# Mutating a Nanobody Against an HTH LuxR-Type Domain

The target is an HTH luxR-type domain-containing protein from unclassified Bacteroidota.

Target sequence: MIGKHVAEIVNLNIMSHESKPLLTQSEIIVLNLLSQGFKRSVVASKMGNSINAVNFHCKNIFRKLETDNLVTALEKARQQKIL

Starting nanobody, numbered sequentially along the chain: QVQLVESGGGLVQAGDSLRLSCAASGRLPSLYSMAWFRQAPGKEREFVAAIILIVDMTYYADSVRGRFTISKDNAKNTVNLRMNSLKSEDTAIYYCAAGKPRGNRGKLEDSDVAYWGQGTQVTVSS

Predicted complex (target, then binder):
């Protein structure tokens, strides 16, 4: 069990360096601010964007990271060294 | 109109450390990165390091990773480059730059730069 999980973590790290699509700089900034625990409305204020723009960035982030929620998006982003 | 002014360059010996500073004379847009570039004699200007101002994310060229550190001081409106373990191949004019990069690599391309400093000379002798 433990050895299998370590091997999977190593494999995920290797793949995250090489295989994932490019986020835009705005998408990286949104994801970074969300990882700090800021709500989307605060993210919008900090970036000078509307909340609709932040929501659109989140949809693109989820699509590009092949996830459907913020928790898994953040996990994949850390694995890919985006964060 | 923003002006970038570099300081801290000079002559040092291989293995030494040096700290460059870049002061901005006005407020840059919050989504901008600040970066350092360098140009050695007879070579094209190359990216060294960048920091995204709003989130403190940093990026480095492979040739300097682990030896150089970029940081910002929001109170002083400055960006610093601490250069450790200097080598003769680090000899160059170092330019401060500011602009908005277009991708997730974090590096600022020459064409994305809105403001350039005039440069500061770093010379590393053996």

Every structure and outcome described here is a computed prediction, not an experimental measurement.

## The CDR1 and CDR3 contacts

The first mutant changes the binder's Ser33 to Pro in CDR1, and Pro101 to Ile and Asn104 to Asp in CDR3. Ser33 grazes target Gln25, Pro101 rests against that same residue, and Asn104 meets target Leu22. The result is a large predicted loss, so the starting design remains the baseline. No reliable bound arrangement emerges, and the effects of the three mutations cannot be separated.

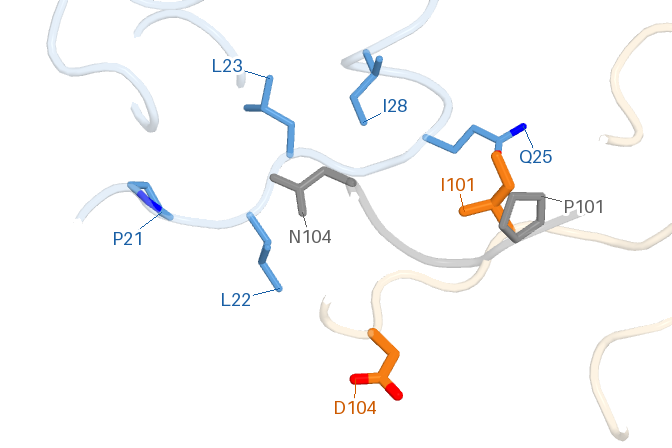
Asn104 to Asp and Pro101 to Ile, overlaid on the starting pose near target Leu22 and Gln25, with old side chains gray, new ones orange and target residues blue. Here and below, any dashes link polar atoms that lie close in one sampled model; the text follows the consensus of the predictions, so the two can differ.

## CDR2 and the target's helical surface

Ile54 to Leu reshapes a CDR2 side chain that lies against target Ile29 and Lys46. The modelled interaction gets much stronger, and this mutant becomes the baseline. Leu54 now rests on target Met47, while binder Met57 reaches target Leu83 and binder Lys100 reaches target Gln25. Leucine is the same size as isoleucine but branches farther from the backbone, so the benefit probably comes from shape.

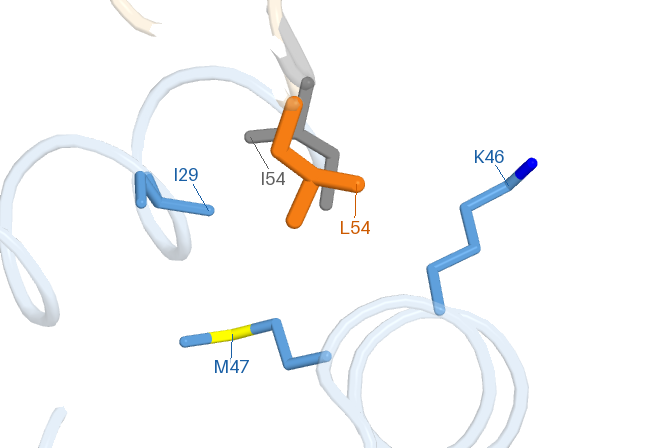
Ile54 to Leu, with target Ile29, Lys46 and Met47.

The next mutant combines Val55 to Leu and Met57 to Ile in CDR2 with Arg102 to Gly in CDR3. Val55 contacts target Ile29, Asn32 and Leu33; Met57 contacts target Ile28, Asn32 and Leu83; Arg102 has no consistent partner. Together, the mutations are predicted to be highly damaging. The binder cannot be placed with confidence. Altered branching may spoil the CDR2 fit, or glycine may loosen CDR3, but no single mutation can be blamed.

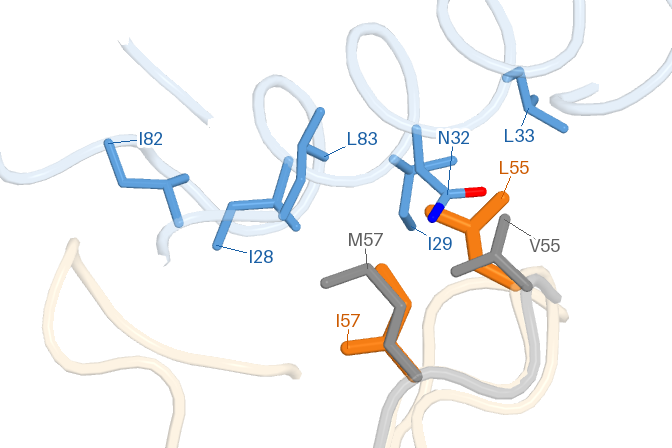
Val55 to Leu and Met57 to Ile, overlaid on the baseline pose near target Ile28, Ile29, Asn32 and Leu33.

Tyr59 to Pro replaces a CDR2 residue that only brushes target Ile28. The modelled interface deteriorates severely, leaving no dependable pose. So light a contact hardly explains this. Proline restricts the backbone and lacks an amide hydrogen, so it may distort the strand supporting the loop.

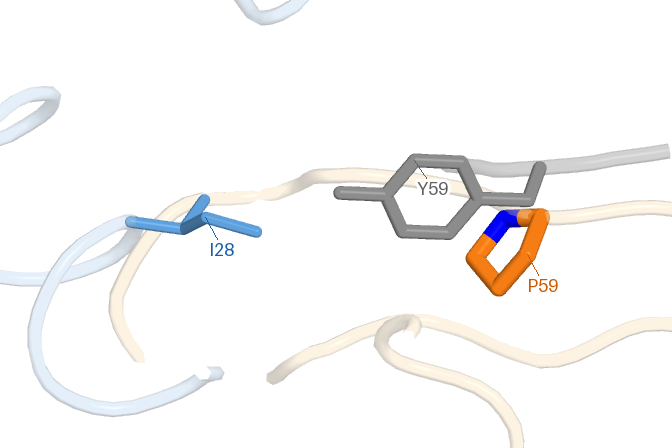
Tyr59 to Pro, beside target Ile28.

Leu54 to Pro alters the binder residue resting on target Met47. This is predicted to diminish binding greatly. Pro54 still touches Met47, but the pose shifts. Binder Val55 picks up target Lys46 and Met47, binder Leu31 trades Met47 for target Ser26, and the hydrogen bonds from binder Leu31 and Ser33 to target Gln25 disappear. The new packing apparently cannot compensate for displacing CDR1.

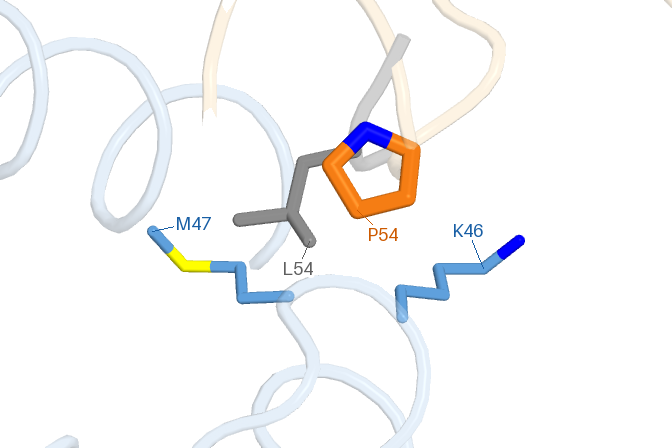
Leu54 to Pro near target Lys46 and Met47, with the baseline binder overlaid on the mutant's pose.

Ile52 to Ser puts a small polar group where CDR2 presses against target Gln25 and Ile29. A large predicted loss follows. Ser52 scarcely reaches Gln25, both CDR1 hydrogen bonds to that residue vanish, and binder Leu31 leaves target Ile29. The bulk of isoleucine seems to help seat the neighboring loop as well as its own.

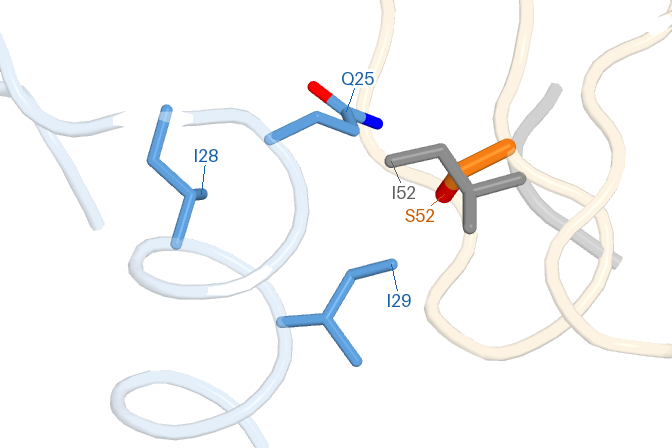
Ile52 to Ser, with target Gln25, Ile28 and Ile29.

Val55 to Lys brings a long, charged side chain to the binder position facing target Ile29, Asn32 and Leu33. The modelled interaction gets far weaker, and no convincing complex forms. Burying a charge against this mostly nonpolar patch is probably costly.

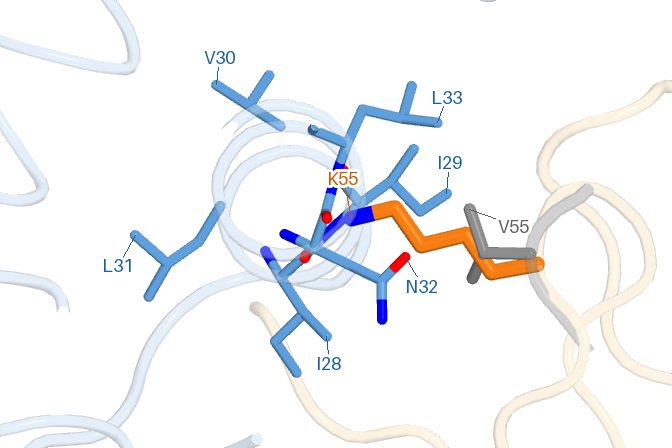
Val55 to Lys, overlaid on the baseline pose near target Ile29, Asn32 and Leu33.

Ile52 to Pro substitutes a compact ring for the binder side chain covering target Gln25 and Ile29. The mutation is predicted to be damaging, though less so than serine. Binder Leu54 gains target Lys46, but Pro52 only skims Gln25, and CDR1 again loses its hydrogen bonds to Gln25 and its contact with Ile29. Nonpolar character without sufficient reach appears inadequate.

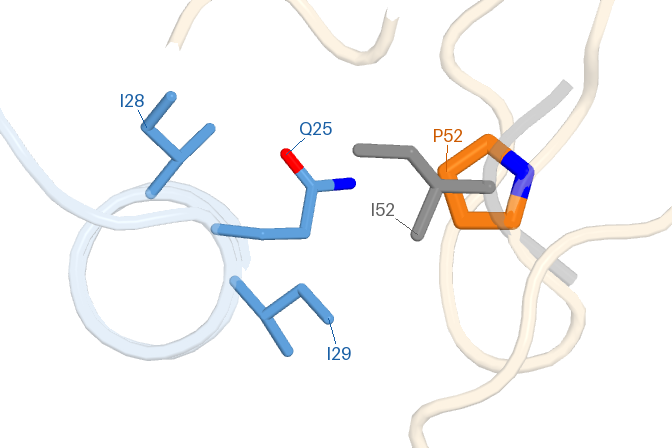
Ile52 to Pro, with target Gln25, Ile28 and Ile29.

Ile52 to Thr keeps a branch next to the binder's backbone but offers target Gln25 and Ile29 a shorter, more polar side chain. The predicted loss is large, and the binder's placement becomes uncertain. Branching alone seems unable to replace isoleucine's hydrocarbon surface.

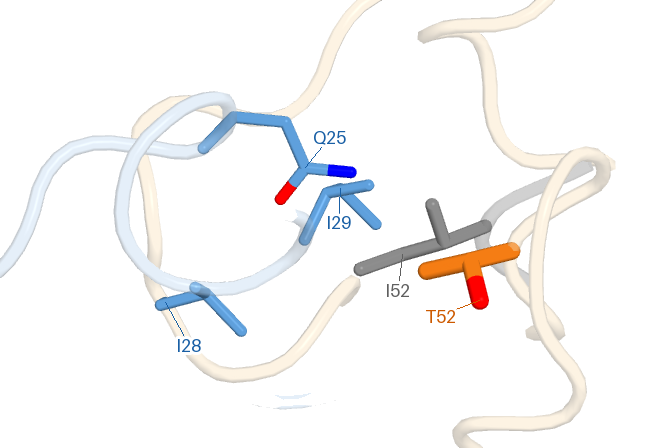
Ile52 to Thr, with target Gln25, Ile28 and Ile29.

Leu54 to Tyr introduces an aromatic ring where the binder meets target Met47. The modelled interface deteriorates sharply. There is no trustworthy pose to inspect, but the rigid ring may be too large for a site that accommodates leucine.

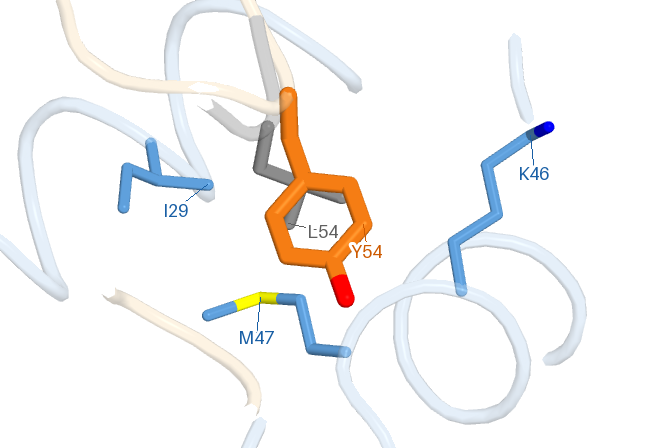
Leu54 to Tyr, with target Ile29, Lys46 and Met47.

Tyr59 to Val shrinks the binder residue that lightly touches target Ile28. This is predicted to diminish binding substantially, so the baseline still carries only Ile54 to Leu. Val59 has no lasting target contact, binder Met57 loses target Leu83, and binder Lys100 loses target Gln25. Together with the proline result, this suggests that Tyr59 supports the binding surface indirectly.

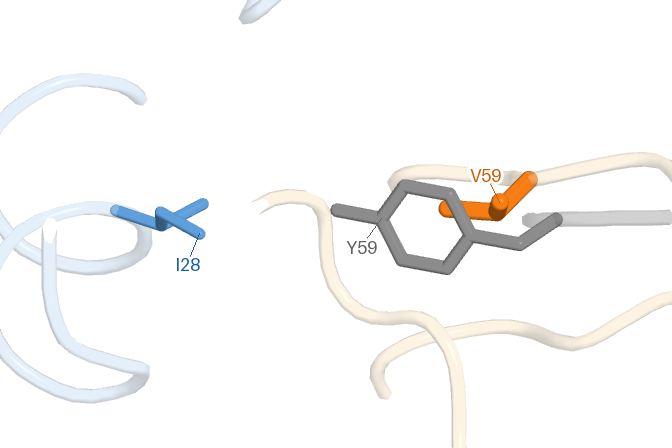
Tyr59 to Val, beside target Ile28.

## CDR1 near target Gln25 and Met47

Leu31 to Glu places a carboxylate on a CDR1 residue that contacts target Ile29 and Met47 and hydrogen-bonds through its backbone to target Gln25. The mutation is predicted to boost binding and joins the baseline. Glu31 keeps those interactions, settles against target Ser26, and forms hydrogen bonds to both Ser26 and target Asn49. Binder Ser30 also gains a hydrogen bond to the Met47 backbone. Glutamate's methylene groups probably preserve the packing while its tip reaches polar partners that leucine cannot use.

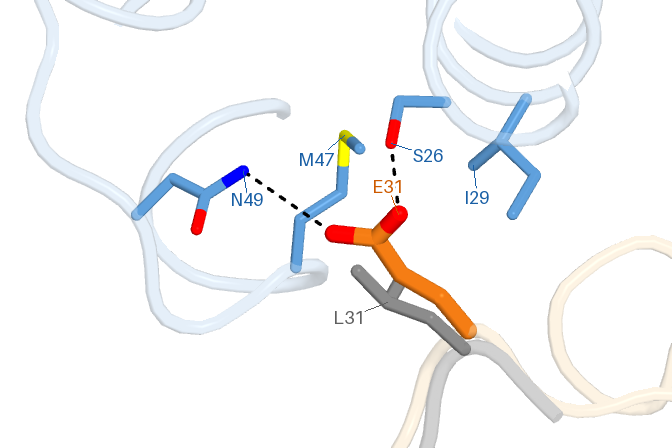
Leu31 to Glu, with target Ser26, Ile29, Met47 and Asn49.

## CDR2 and CDR3 along target Leu22 to Leu33

Ile52 to Leu moves the branch point of the binder side chain lying on target Gln25 and Ile29. The modelled interaction becomes much weaker, with no well-defined pose. Since size and hydrophobicity are essentially unchanged, shape is the likely cause. The same exchange is predicted to be advantageous at position 54, so a conservative mutation must be judged in its surroundings.

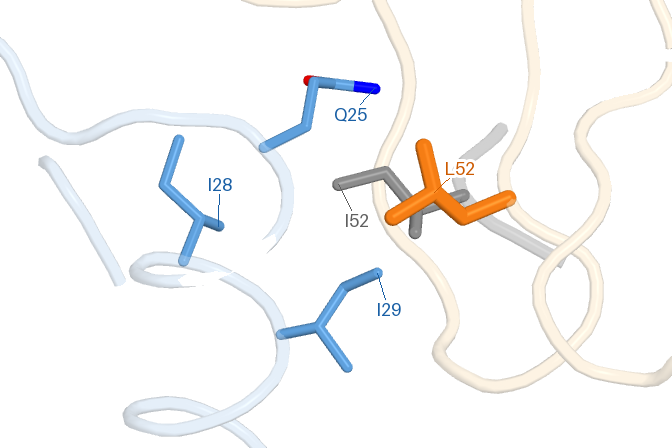
Ile52 to Leu, with target Gln25, Ile28 and Ile29.

Asn104 to Met changes a CDR3 residue that touches target Leu22 and Ile28 and shares a backbone-to-backbone hydrogen bond with target Leu23. The outcome is a predicted loss, and the baseline stands. Met104 retains only the Leu22 contact. Asparagine may favor a loop conformation that aligns the two backbones, which would explain how a side-chain mutation removes a main-chain bond.

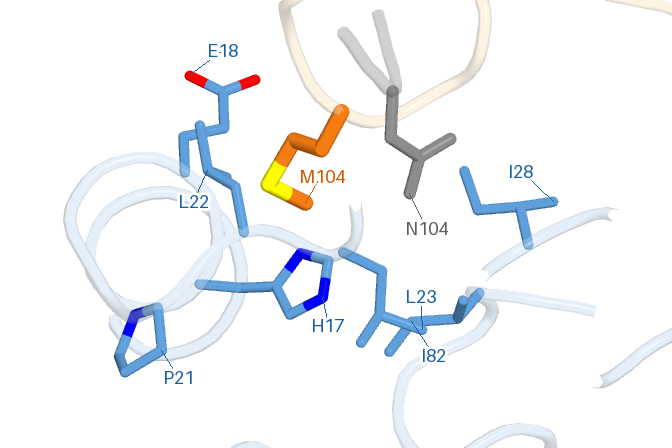
Asn104 to Met, with target Leu22, Leu23 and Ile28.

Val55 to Gln presents a neutral amide to valine's partners, target Ile29, Asn32 and Leu33. It is predicted to be severely damaging, and no credible pose results. As with lysine, a long side chain with a polar end seems ill suited here, even without a charge.

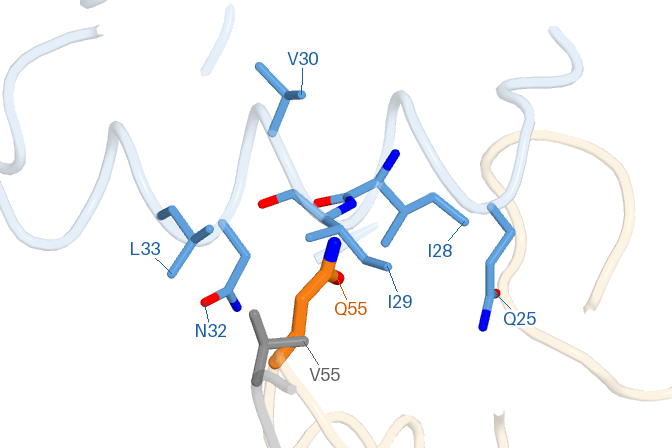
Val55 to Gln, overlaid on the baseline pose near target Ile29, Asn32 and Leu33.

Another mutant combines Val55 to Ile, Asn104 to Tyr and Arg105 to Tyr. In the baseline binder, Val55 covers target Ile29, Asn32 and Leu33; Asn104 touches target Leu22 and Ile28 and bonds to the target's Leu23 backbone; Arg105 merely grazes Leu22. The modelled interface improves, and all three mutations are carried forward.

Ile55 keeps valine's partners, while Tyr104 keeps only Leu22. Tyr105 takes over the backbone bond to Leu23 and lies against target Leu23, Gln25 and Ile28. Elsewhere, binder Ser30 gains packing against target Met47, and binder Met57 loses target Asn32. Tyr105 may supply what the Met104 mutant lacks, but none of the three mutations is tested alone, so the predicted gain belongs to the set.

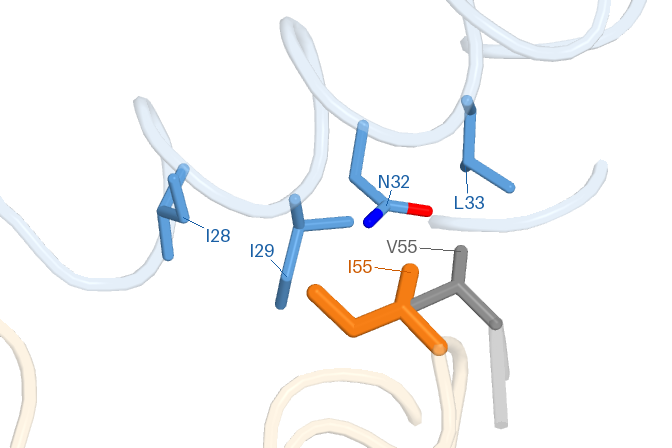
Val55 to Ile, with target Ile28, Ile29, Asn32 and Leu33.

## The interface as a whole

The best design carries Leu31 to Glu, Ile54 to Leu, Val55 to Ile, Asn104 to Tyr and Arg105 to Tyr. Its interface is modelled with confidence and represents a large predicted gain over the start.

Final sequence: QVQLVESGGGLVQAGDSLRLSCAASGRLPSEYSMAWFRQAPGKEREFVAAIILLIDMTYYADSVRGRFTISKDNAKNTVNLRMNSLKSEDTAIYYCAAGKPRGYYGKLEDSDVAYWGQGTQVTVSS

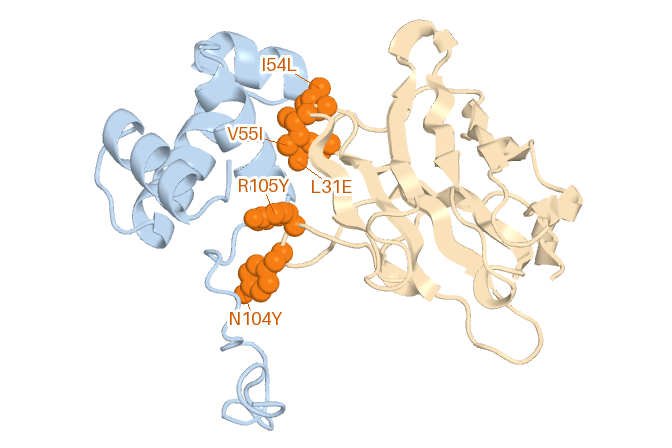
The final complex, with the target pale blue, the binder pale orange and side chains that differ from the start as orange spheres.

Against the target's helical surface, the predictions favor closely fitted aliphatic side chains in CDR2: Ile52 on target Gln25 and Ile29, Leu54 on target Ile29 and Met47, and valine or isoleucine at position 55 on target Ile29, Asn32 and Leu33. Binder Met57 covers target Ile28, and binder Tyr59 appears worth keeping despite its minimal direct contact.

Around this core, they favor hydrogen bonds combined with packing. Binder Glu31 bonds to target Ser26 and Asn49, while its backbone and binder Ser33 hold target Gln25. In CDR3, Lys100 and Pro101 also lean on Gln25, Tyr104 covers target Leu22, and Tyr105 pairs with the backbone of target Leu23.

The predictions disfavor proline at binder positions 52, 54 and 59, smaller or differently branched residues at 52, tyrosine at 54, and long polar side chains at 55. They also argue against mutations that give up the hydrogen bonds to target Gln25 or Leu23 without replacing them.